Substitutions in an antibody Fv modelled against a DUF1902 domain-containing protein

The target was a DUF1902 domain-containing protein from Hyphomicrobiales, with the sequence: MIRHAVIRCAWDNDAGVWFVQETDIPGLMTEAPTLDALRRKLPIMIRDLDAFASGTEVELDLIAHAHERIRFEAA

The starting Fv, with heavy (H:) and light (L:) chains each numbered sequentially, was: VH: QVQLVQSGAEVKKPGSSVKVSCKASGGTFSNYKFHWVRQAPGQGLEWMGGIDPKWGTADYNQRFKGRVTITADESTSTAYMELSSLRSEDTAVYYCARAGPNPLTVRVMDYWGQGTLVTVSS VL: DIVMTQTPLSLSVTPGQPASISCRSSQSLLDSYDLYTLHWYLQKPGQSPQLLIYFASNRASGVPDRFSGSGSGTDFTLKISRVEAEDVGVYYCMQKRQGLRTFGQGTKLEIK

The two are predicted to dock like this:
Amino acid sequence: MIRHAVIRCAWDNDAGVWFVQETDIPGLMTEAPTLDALRRKLPIMIRDLDAFASGTEVELDLIAHAHERIRFEAA
Amino acid sequence: QVQLVQSGAEVKKPGSSVKVSCKASGGTFSNYKFHWVRQAPGQGLEWMGGIDPKWGTADYNQRFKGRVTITADESTSTAYMELSSLRSEDTAVYYCARAGPNPLTVRVMDYWGQGTLVTVSS
Amino acid sequence: DIVMTQTPLSLSVTPGQPASISCRSSQSLLDSYDLYTLHWYLQKPGQSPQLLIYFASNRASGVPDRFSGSGSGTDFTLKISRVEAEDVGVYYCMQKRQGLRTFGQGTKLEIK
């Protein structure tokens, strides 16, 4: 049986990292300077939480959001 | 109130099976992991396995593989452990324990049931 | 598999005196959250086990401050600064790494 888990990531401008903002994996908290670095960390971090039984196949839906507010100023 | 109430003591013959129940109260059942730990008379504690009801998956100590089945029923807030092909050395007290729900406690067995004595004798 | 070794296996203590129990693992218990996944349990006579210390050094709710845990890597210690009559029982360390949970053999604490 394949399990599905969602991990929503957001960008922190002040820290310069992508961080786990929201997830259905309880206790998962981590960050990395790129999404690729974050993706490589996640399996180890999830294993250490003991979130899934040994031998479980899990599909991770990694969803990244970036919000930008732009103000156009009069010259 | 957190409470784990286990089924009563059982006397079994070698080769048979036993199924012990653990009814949990206090909190949402699926937010916790449930573990089974046994203790033979005069001996130490031995982890048998555990289940995460949210994912429906169980993990087992390899020493028991093929003989132990751990299940959970969210509708009754009850975890179960079934041990088959019983031997005299399976005579023990069987404890259930709960872990969770927060990030620190999800990996720690912080509440335990009263224990269920299973005696295997011919 | 990670082997857990406790010493001593038995300890007889005069009330009011300190006690120290050692737990050694065959591999480092440090996880990716920089936590040591080593926990201490007490089983009083005729009772179920109860959590004393989690992640090496954190006291569980309701545990007196005369109990303390320390250690790192593979070597961990439970200390009782002043043993009381109610502290009798068997003390177990337990590790959890990579899905497995392993208890030490237990240390029986008795009052002289």

All structures and effects on binding were computed rather than measured, and may be mistaken.

The first mutant carried H:G56->D in CDR-H2, where the glycine only grazed target R3. With this substitution, the Fv was predicted to grip the target about as tightly as before. The aspartate hydrogen-bonded to target R3 through its backbone, which suggested that the added carboxylate contributed little. The starting Fv remained the working design.

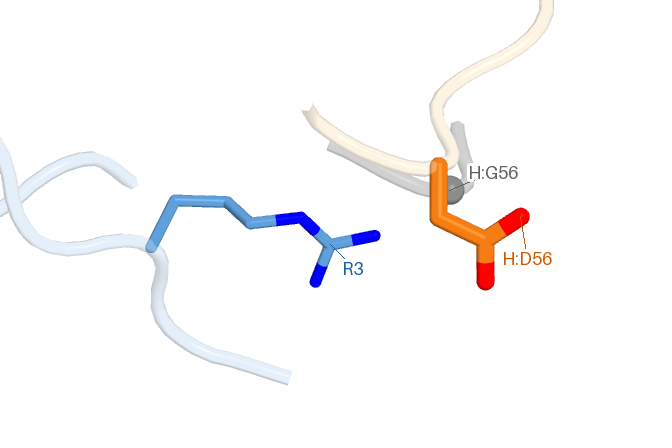
H:G56->D beside target R3, with the old side chain in gray, the new one in orange and the target in blue. Here and below, any dashes link polar atoms that lie close in one sampled model; the text counts only contacts that most of the models share.

The second mutant combined H:D59->Q, H:V106->I and L:K96->P. In CDR-H2, H:D59 had rested against target A53 and S54 and hydrogen-bonded to the latter, while H:V106 in CDR-H3 brushed target L49. In CDR-L3, L:K96 had hydrogen-bonded to the backbone of target D48 and lain against D50. The mutant was predicted to associate less readily than the working design and was discarded. It could not be placed reliably on the target. Proline removes the lysine's amine and constrains the loop, but its effect could not be separated from the others.

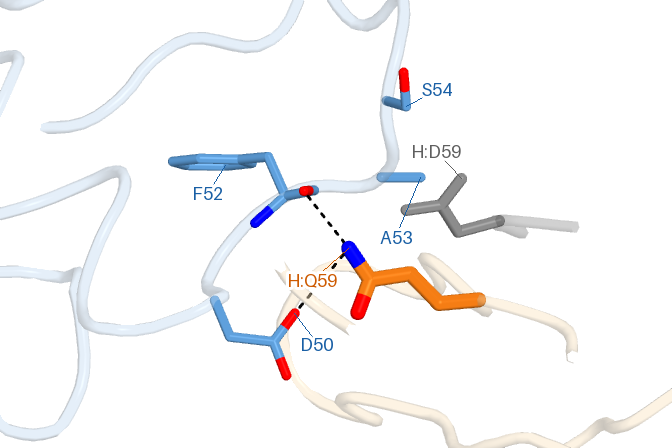
H:D59->Q with target D50, F52, A53 and S54.

H:D59->M replaced only the aspartate beside target A53 and S54. The predicted consequence was that binding held roughly steady, and the substitution was not adopted. No dependable arrangement of the complex emerged, so it was unclear whether methionine made up for the aspartate's hydrogen bonding.

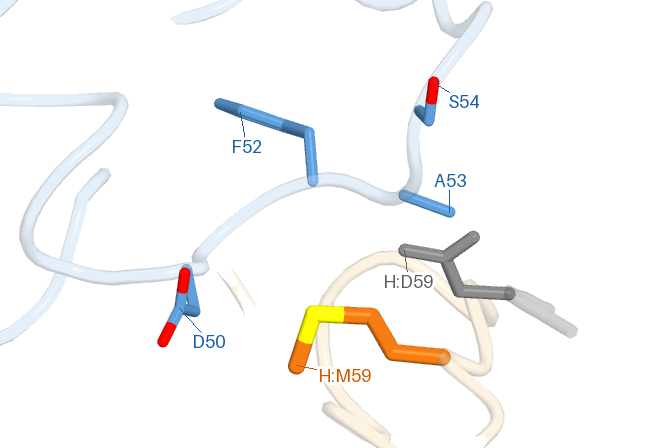
H:D59->M with target D50, F52, A53 and S54.

H:D52->N removed a charge from a CDR-H2 residue in marginal contact with target A51. This mutant's computed binding paralleled that of the working design, which was retained. The asparagine hydrogen-bonded to the backbone of target A51, and H:V106 settled against target P26, but these gains apparently counted for little.

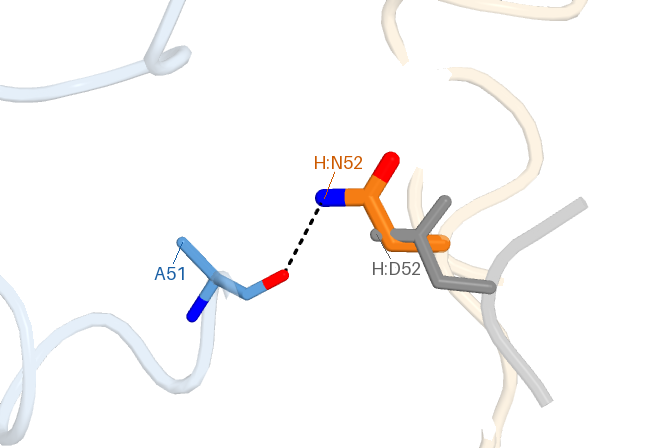
H:D52->N beside target A51.

L:Y33->H altered a CDR-L1 tyrosine that hydrogen-bonded to the backbone of target M45 and lay against M45, D48 and L49. With histidine in place, the target was predicted to be engaged about as well as by the working design. The same contacts persisted, suggesting that a smaller polar ring could also cover this partly hydrophobic patch. The tyrosine was kept.

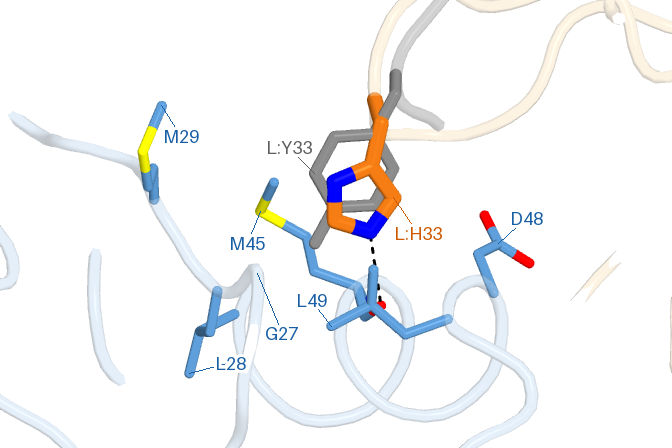
L:Y33->H among target residues including M45, D48 and L49.

L:D31->T replaced a CDR-L1 aspartate that sat against target D48 despite their like charges. Bearing this substitution, the Fv was expected to bind less strongly, and it was set aside. Its position on the target was uncertain, leaving the loss unexplained. The aspartate may have supported the loop's shape in a way that outweighed any repulsion.

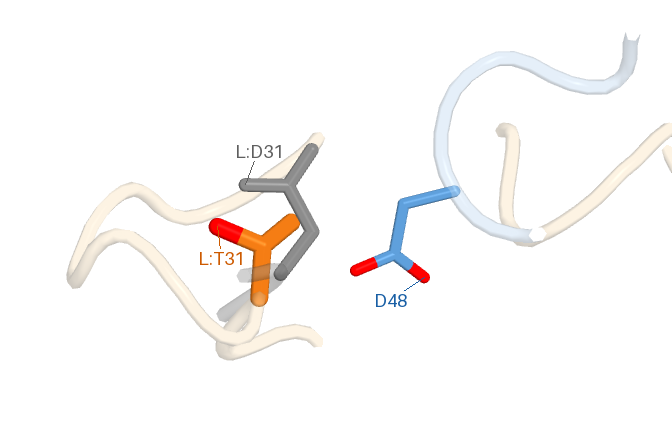
L:D31->T near target D48, with the mutant laid onto the earlier design's pose.

The next mutant joined H:R107->F, L:D31->N and L:K96->L. Both H:R107, in CDR-H3, and L:K96 had hydrogen-bonded to the backbone of target D48, touching target L49 and D50 respectively, while L:D31 adjoined target D48. Once these substitutions were made, the modelled grip was looser than that of the working design, and none was kept. No trustworthy pose was obtained. Removing cationic donors from an acidic patch was a plausible cause, although no single substitution could be blamed.

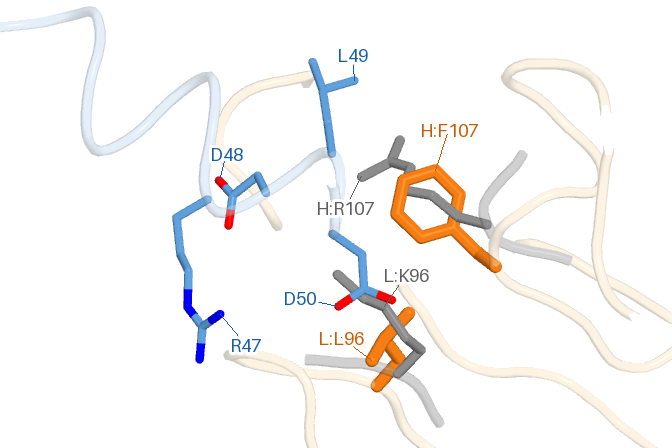
H:R107->F and L:K96->L with target R47, D48, L49 and D50.

H:R107->K preserved the charge of the arginine that contacted target L49 and the backbone of D48. The mutant was predicted to associate less readily, so arginine stayed. Although the new contacts could not be established, the result suggested that charge alone was insufficient and that the reach or flat hydrogen-bonding surface of the guanidinium group mattered.

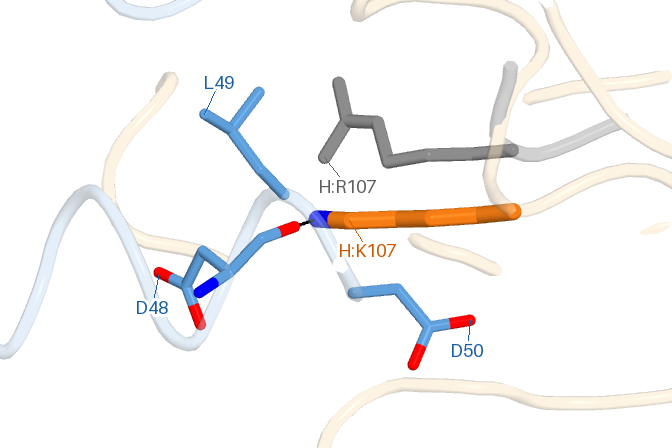
H:R107->K with target D48, L49 and D50.

H:D59->A reduced the side chain beside target A53 and S54 to a methyl group. Predicted binding worsened, and the substitution was rejected. The complex was too uncertain to interpret. Because methionine had been tolerated in this same background, lost bulk may have mattered alongside lost hydrogen bonding.

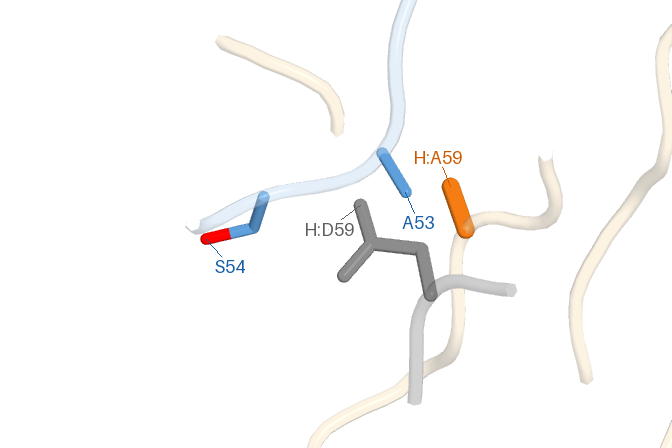
H:D59->A with target A53 and S54.

L:L100->Q introduced an amide at a CDR-L3 position that had no persistent contact with the target. In predicted binding, this mutant outperformed the working design and took its place. The glutamine made no lasting contact either, so the contacts did not explain the gain. An indirect effect was possible, since the same loop carried L:K96 and L:R101, the latter salt-bridged to target D50 in the starting complex.

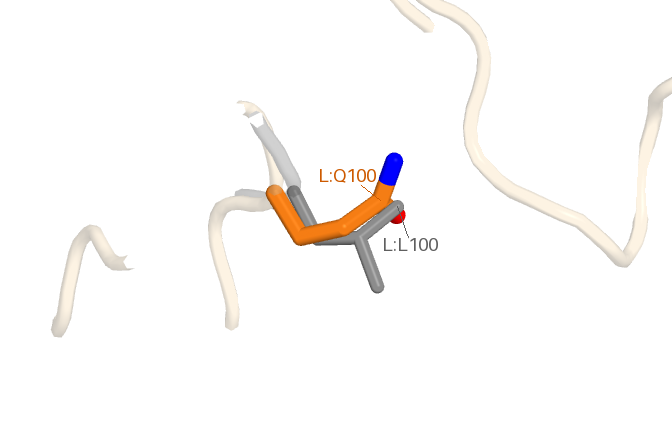
L:L100->Q, with no target residue near enough to be drawn.

On this new background, H:D52->N, H:D59->M and H:N102->D were combined. H:D52 had grazed target A51, H:D59 had touched target A53 and hydrogen-bonded to the backbone of S54, and H:N102 in CDR-H3 had lacked a steady partner. With these substitutions in place, the target was predicted to be engaged less well, and the mutant was dropped. H:N52 and H:D102 gained no contacts, while methionine lay against target D50 and A53 without the bond to S54. H:T57 also lost its packing against target A53. These changes pointed tentatively to the methionine.

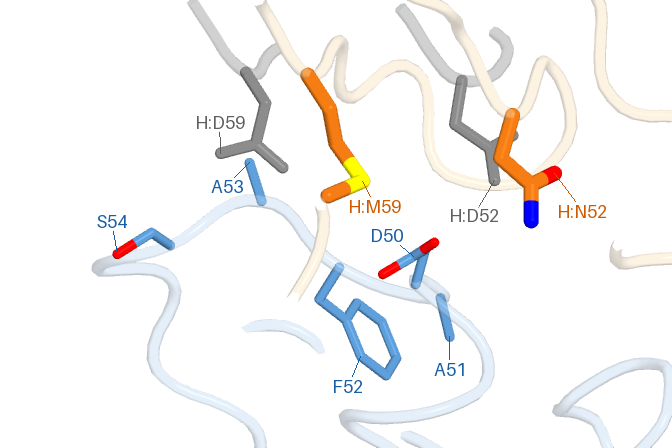
H:D59->M and H:D52->N with the target stretch from D50 to S54.

H:D59->M was then made alone, replacing the aspartate at target A53 and S54 in the design carrying L:Q100. Bearing this substitution, the Fv was predicted to bind less strongly, and the working design stood. Methionine again met target D50 and A53 and gave up the bond to S54. H:T57 exchanged its packing against target A53 for a hydrogen bond to the A51 backbone, and H:W55 reached target I25 and A51. The added contacts apparently did not compensate, and methionine alone could have accounted for the preceding loss.

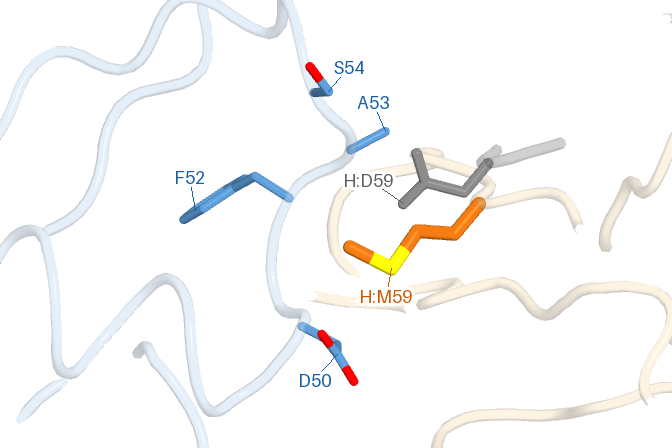
H:D59->M beside target D50, F52, A53 and S54.

Another mutant combined H:D52->N, H:K54->R and H:N102->D. In CDR-H2, H:K54 had hydrogen-bonded to the backbone of target D24, whereas H:D52 only skimmed target A51 and H:N102 had no stable contact. The Fv was predicted to grip the target more tightly, and all three substitutions entered the working design. Arginine kept the hydrogen bond and also packed against target D24, while contacts at the other substituted positions were unchanged. H:W55 gained a hydrogen bond to the backbone of target H4 and packing against I25 and P26. Meanwhile, H:D59 lost its hold on target A53 and S54, and H:P103 left target G27. A better fit around target D24 to P26 was a likely reason, but the arginine's contribution was not isolated.

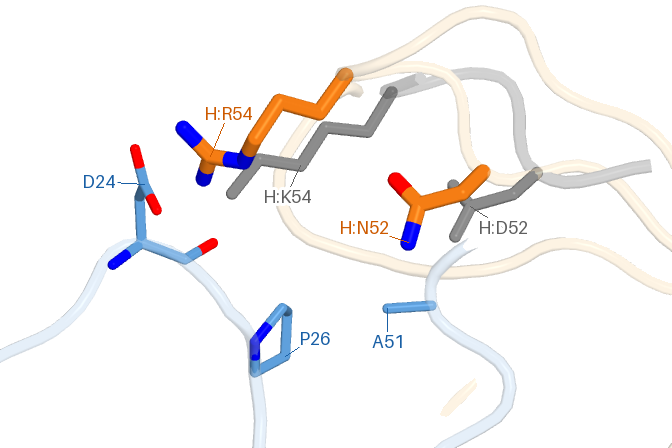
H:K54->R and H:D52->N with target D24, P26 and A51.

H:D59->M was made again in this design, where the aspartate only brushed target D50 and A53. The mutant was predicted to associate far less readily and was discarded. No reliable pose was found, and the aspartate's faint contacts did not explain so large a loss. The cost of methionine seemed to depend on the surrounding sequence, perhaps through loop structure or charge balance.

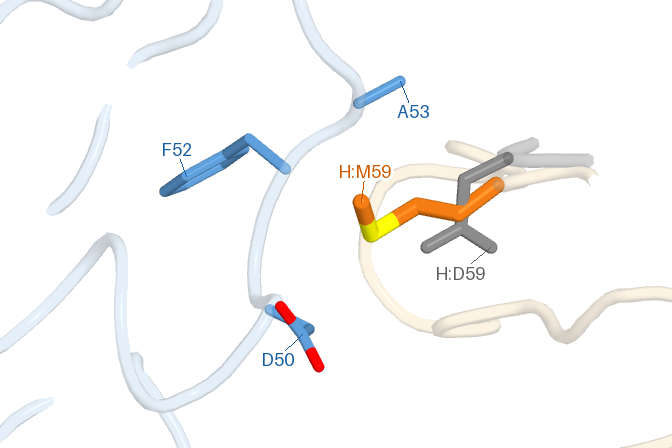
H:D59->M with target D50, F52 and A53.

H:D110->L placed a hydrophobic side chain at the base of CDR-H3, where the aspartate had no sustained contact with the target. Predicted binding improved, and the substitution was carried forward. Leucine also stayed out of steady contact, but H:N31 in CDR-H1 now hydrogen-bonded to the backbone of target D24 and lay against P26. H:R54 traded its bond to the backbone of target D24 for a salt bridge, while H:W55 lost its hydrogen bond to target H4 and its packing against I25. The leucine may have acted indirectly, by adjusting how the heavy-chain loops met the target.

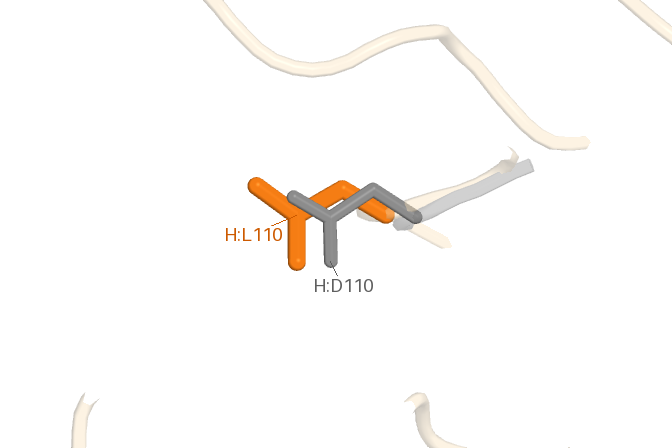
H:D110->L, with no target residue close enough to be shown.

H:T57->L, H:R107->Y and L:G99->L were introduced together. H:T57 in CDR-H2 had touched target R3 and hydrogen-bonded to the A53 backbone, H:R107 had held target L49 and the D48 backbone, and L:G99 in CDR-L3 had grazed target D50. The mutant's computed binding fell far short of the working design's, and it was rejected. H:L57 lay against target T56 instead, and L:L99 still scarcely reached target D50. H:Y107 hydrogen-bonded to the backbone of target P26 and packed against P26, L49 and A51. L:K96 lost its salt bridge to target D50, although new ones linked H:K33 to target D50 and L:R97 to target D48. Losing the bonds to the target backbone at D48 and A53 may have outweighed such gains, but the individual effects were unresolved.

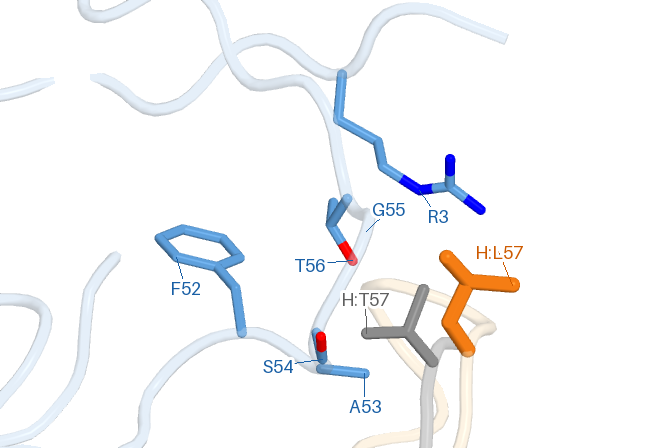
H:T57->L with target R3 and the stretch from F52 to T56.

The best design overall carried H:D52->N, H:K54->R, H:N102->D, H:D110->L and L:L100->Q. It was predicted to bind far better than the starting Fv, with moderate confidence in its modelled interface. Its sequence was: VH: QVQLVQSGAEVKKPGSSVKVSCKASGGTFSNYKFHWVRQAPGQGLEWMGGINPRWGTADYNQRFKGRVTITADESTSTAYMELSSLRSEDTAVYYCARAGPDPLTVRVMLYWGQGTLVTVSS VL: DIVMTQTPLSLSVTPGQPASISCRSSQSLLDSYDLYTLHWYLQKPGQSPQLLIYFASNRASGVPDRFSGSGSGTDFTLKISRVEAEDVGVYYCMQKRQGQRTFGQGTKLEIK

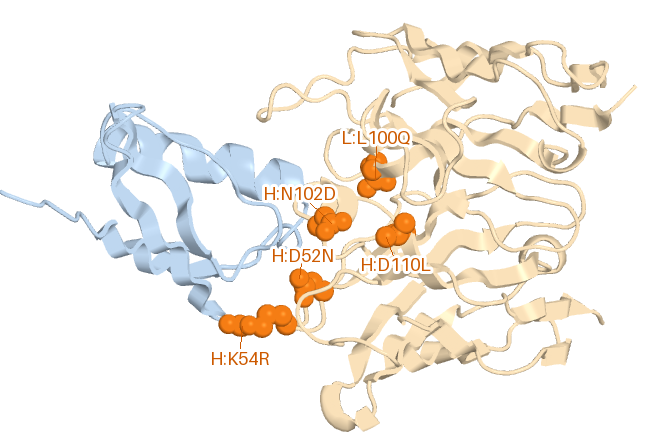
The whole final complex, with the target in pale blue, the Fv in pale orange and the side chains that differ from the start as orange spheres.

Taken together, the predictions favored cationic hydrogen-bond donors around target D48 and D50, supplied by H:K33, H:R107, L:K96 and L:R101, with L:S32 also bonding to target D48. Beside them, target M45 and L49 accepted either tyrosine or histidine at L:33. Elsewhere, the large aromatic side chain of H:W55 covered target R3, H4, A5, D24 and F52, and the small polar H:T57 bonded to the backbone of target A53. Target D24 was met by the amide-bearing H:N31 and the basic H:R54, while the nonpolar H:P103 and H:V106 lay against target M29 and P26 respectively.

The predictions also favored glutamine at L:100 and leucine at H:110, although neither steadily touched the target. They disfavored replacing H:R107, even with lysine, and mutants lacking L:K96 fared worse, though that residue was never changed alone. Finally, they supported keeping the aspartates at L:31 and H:59 despite nearby like charges on the target, since no replacement tried at either position improved predicted binding and methionine at H:59 became more costly as the design changed.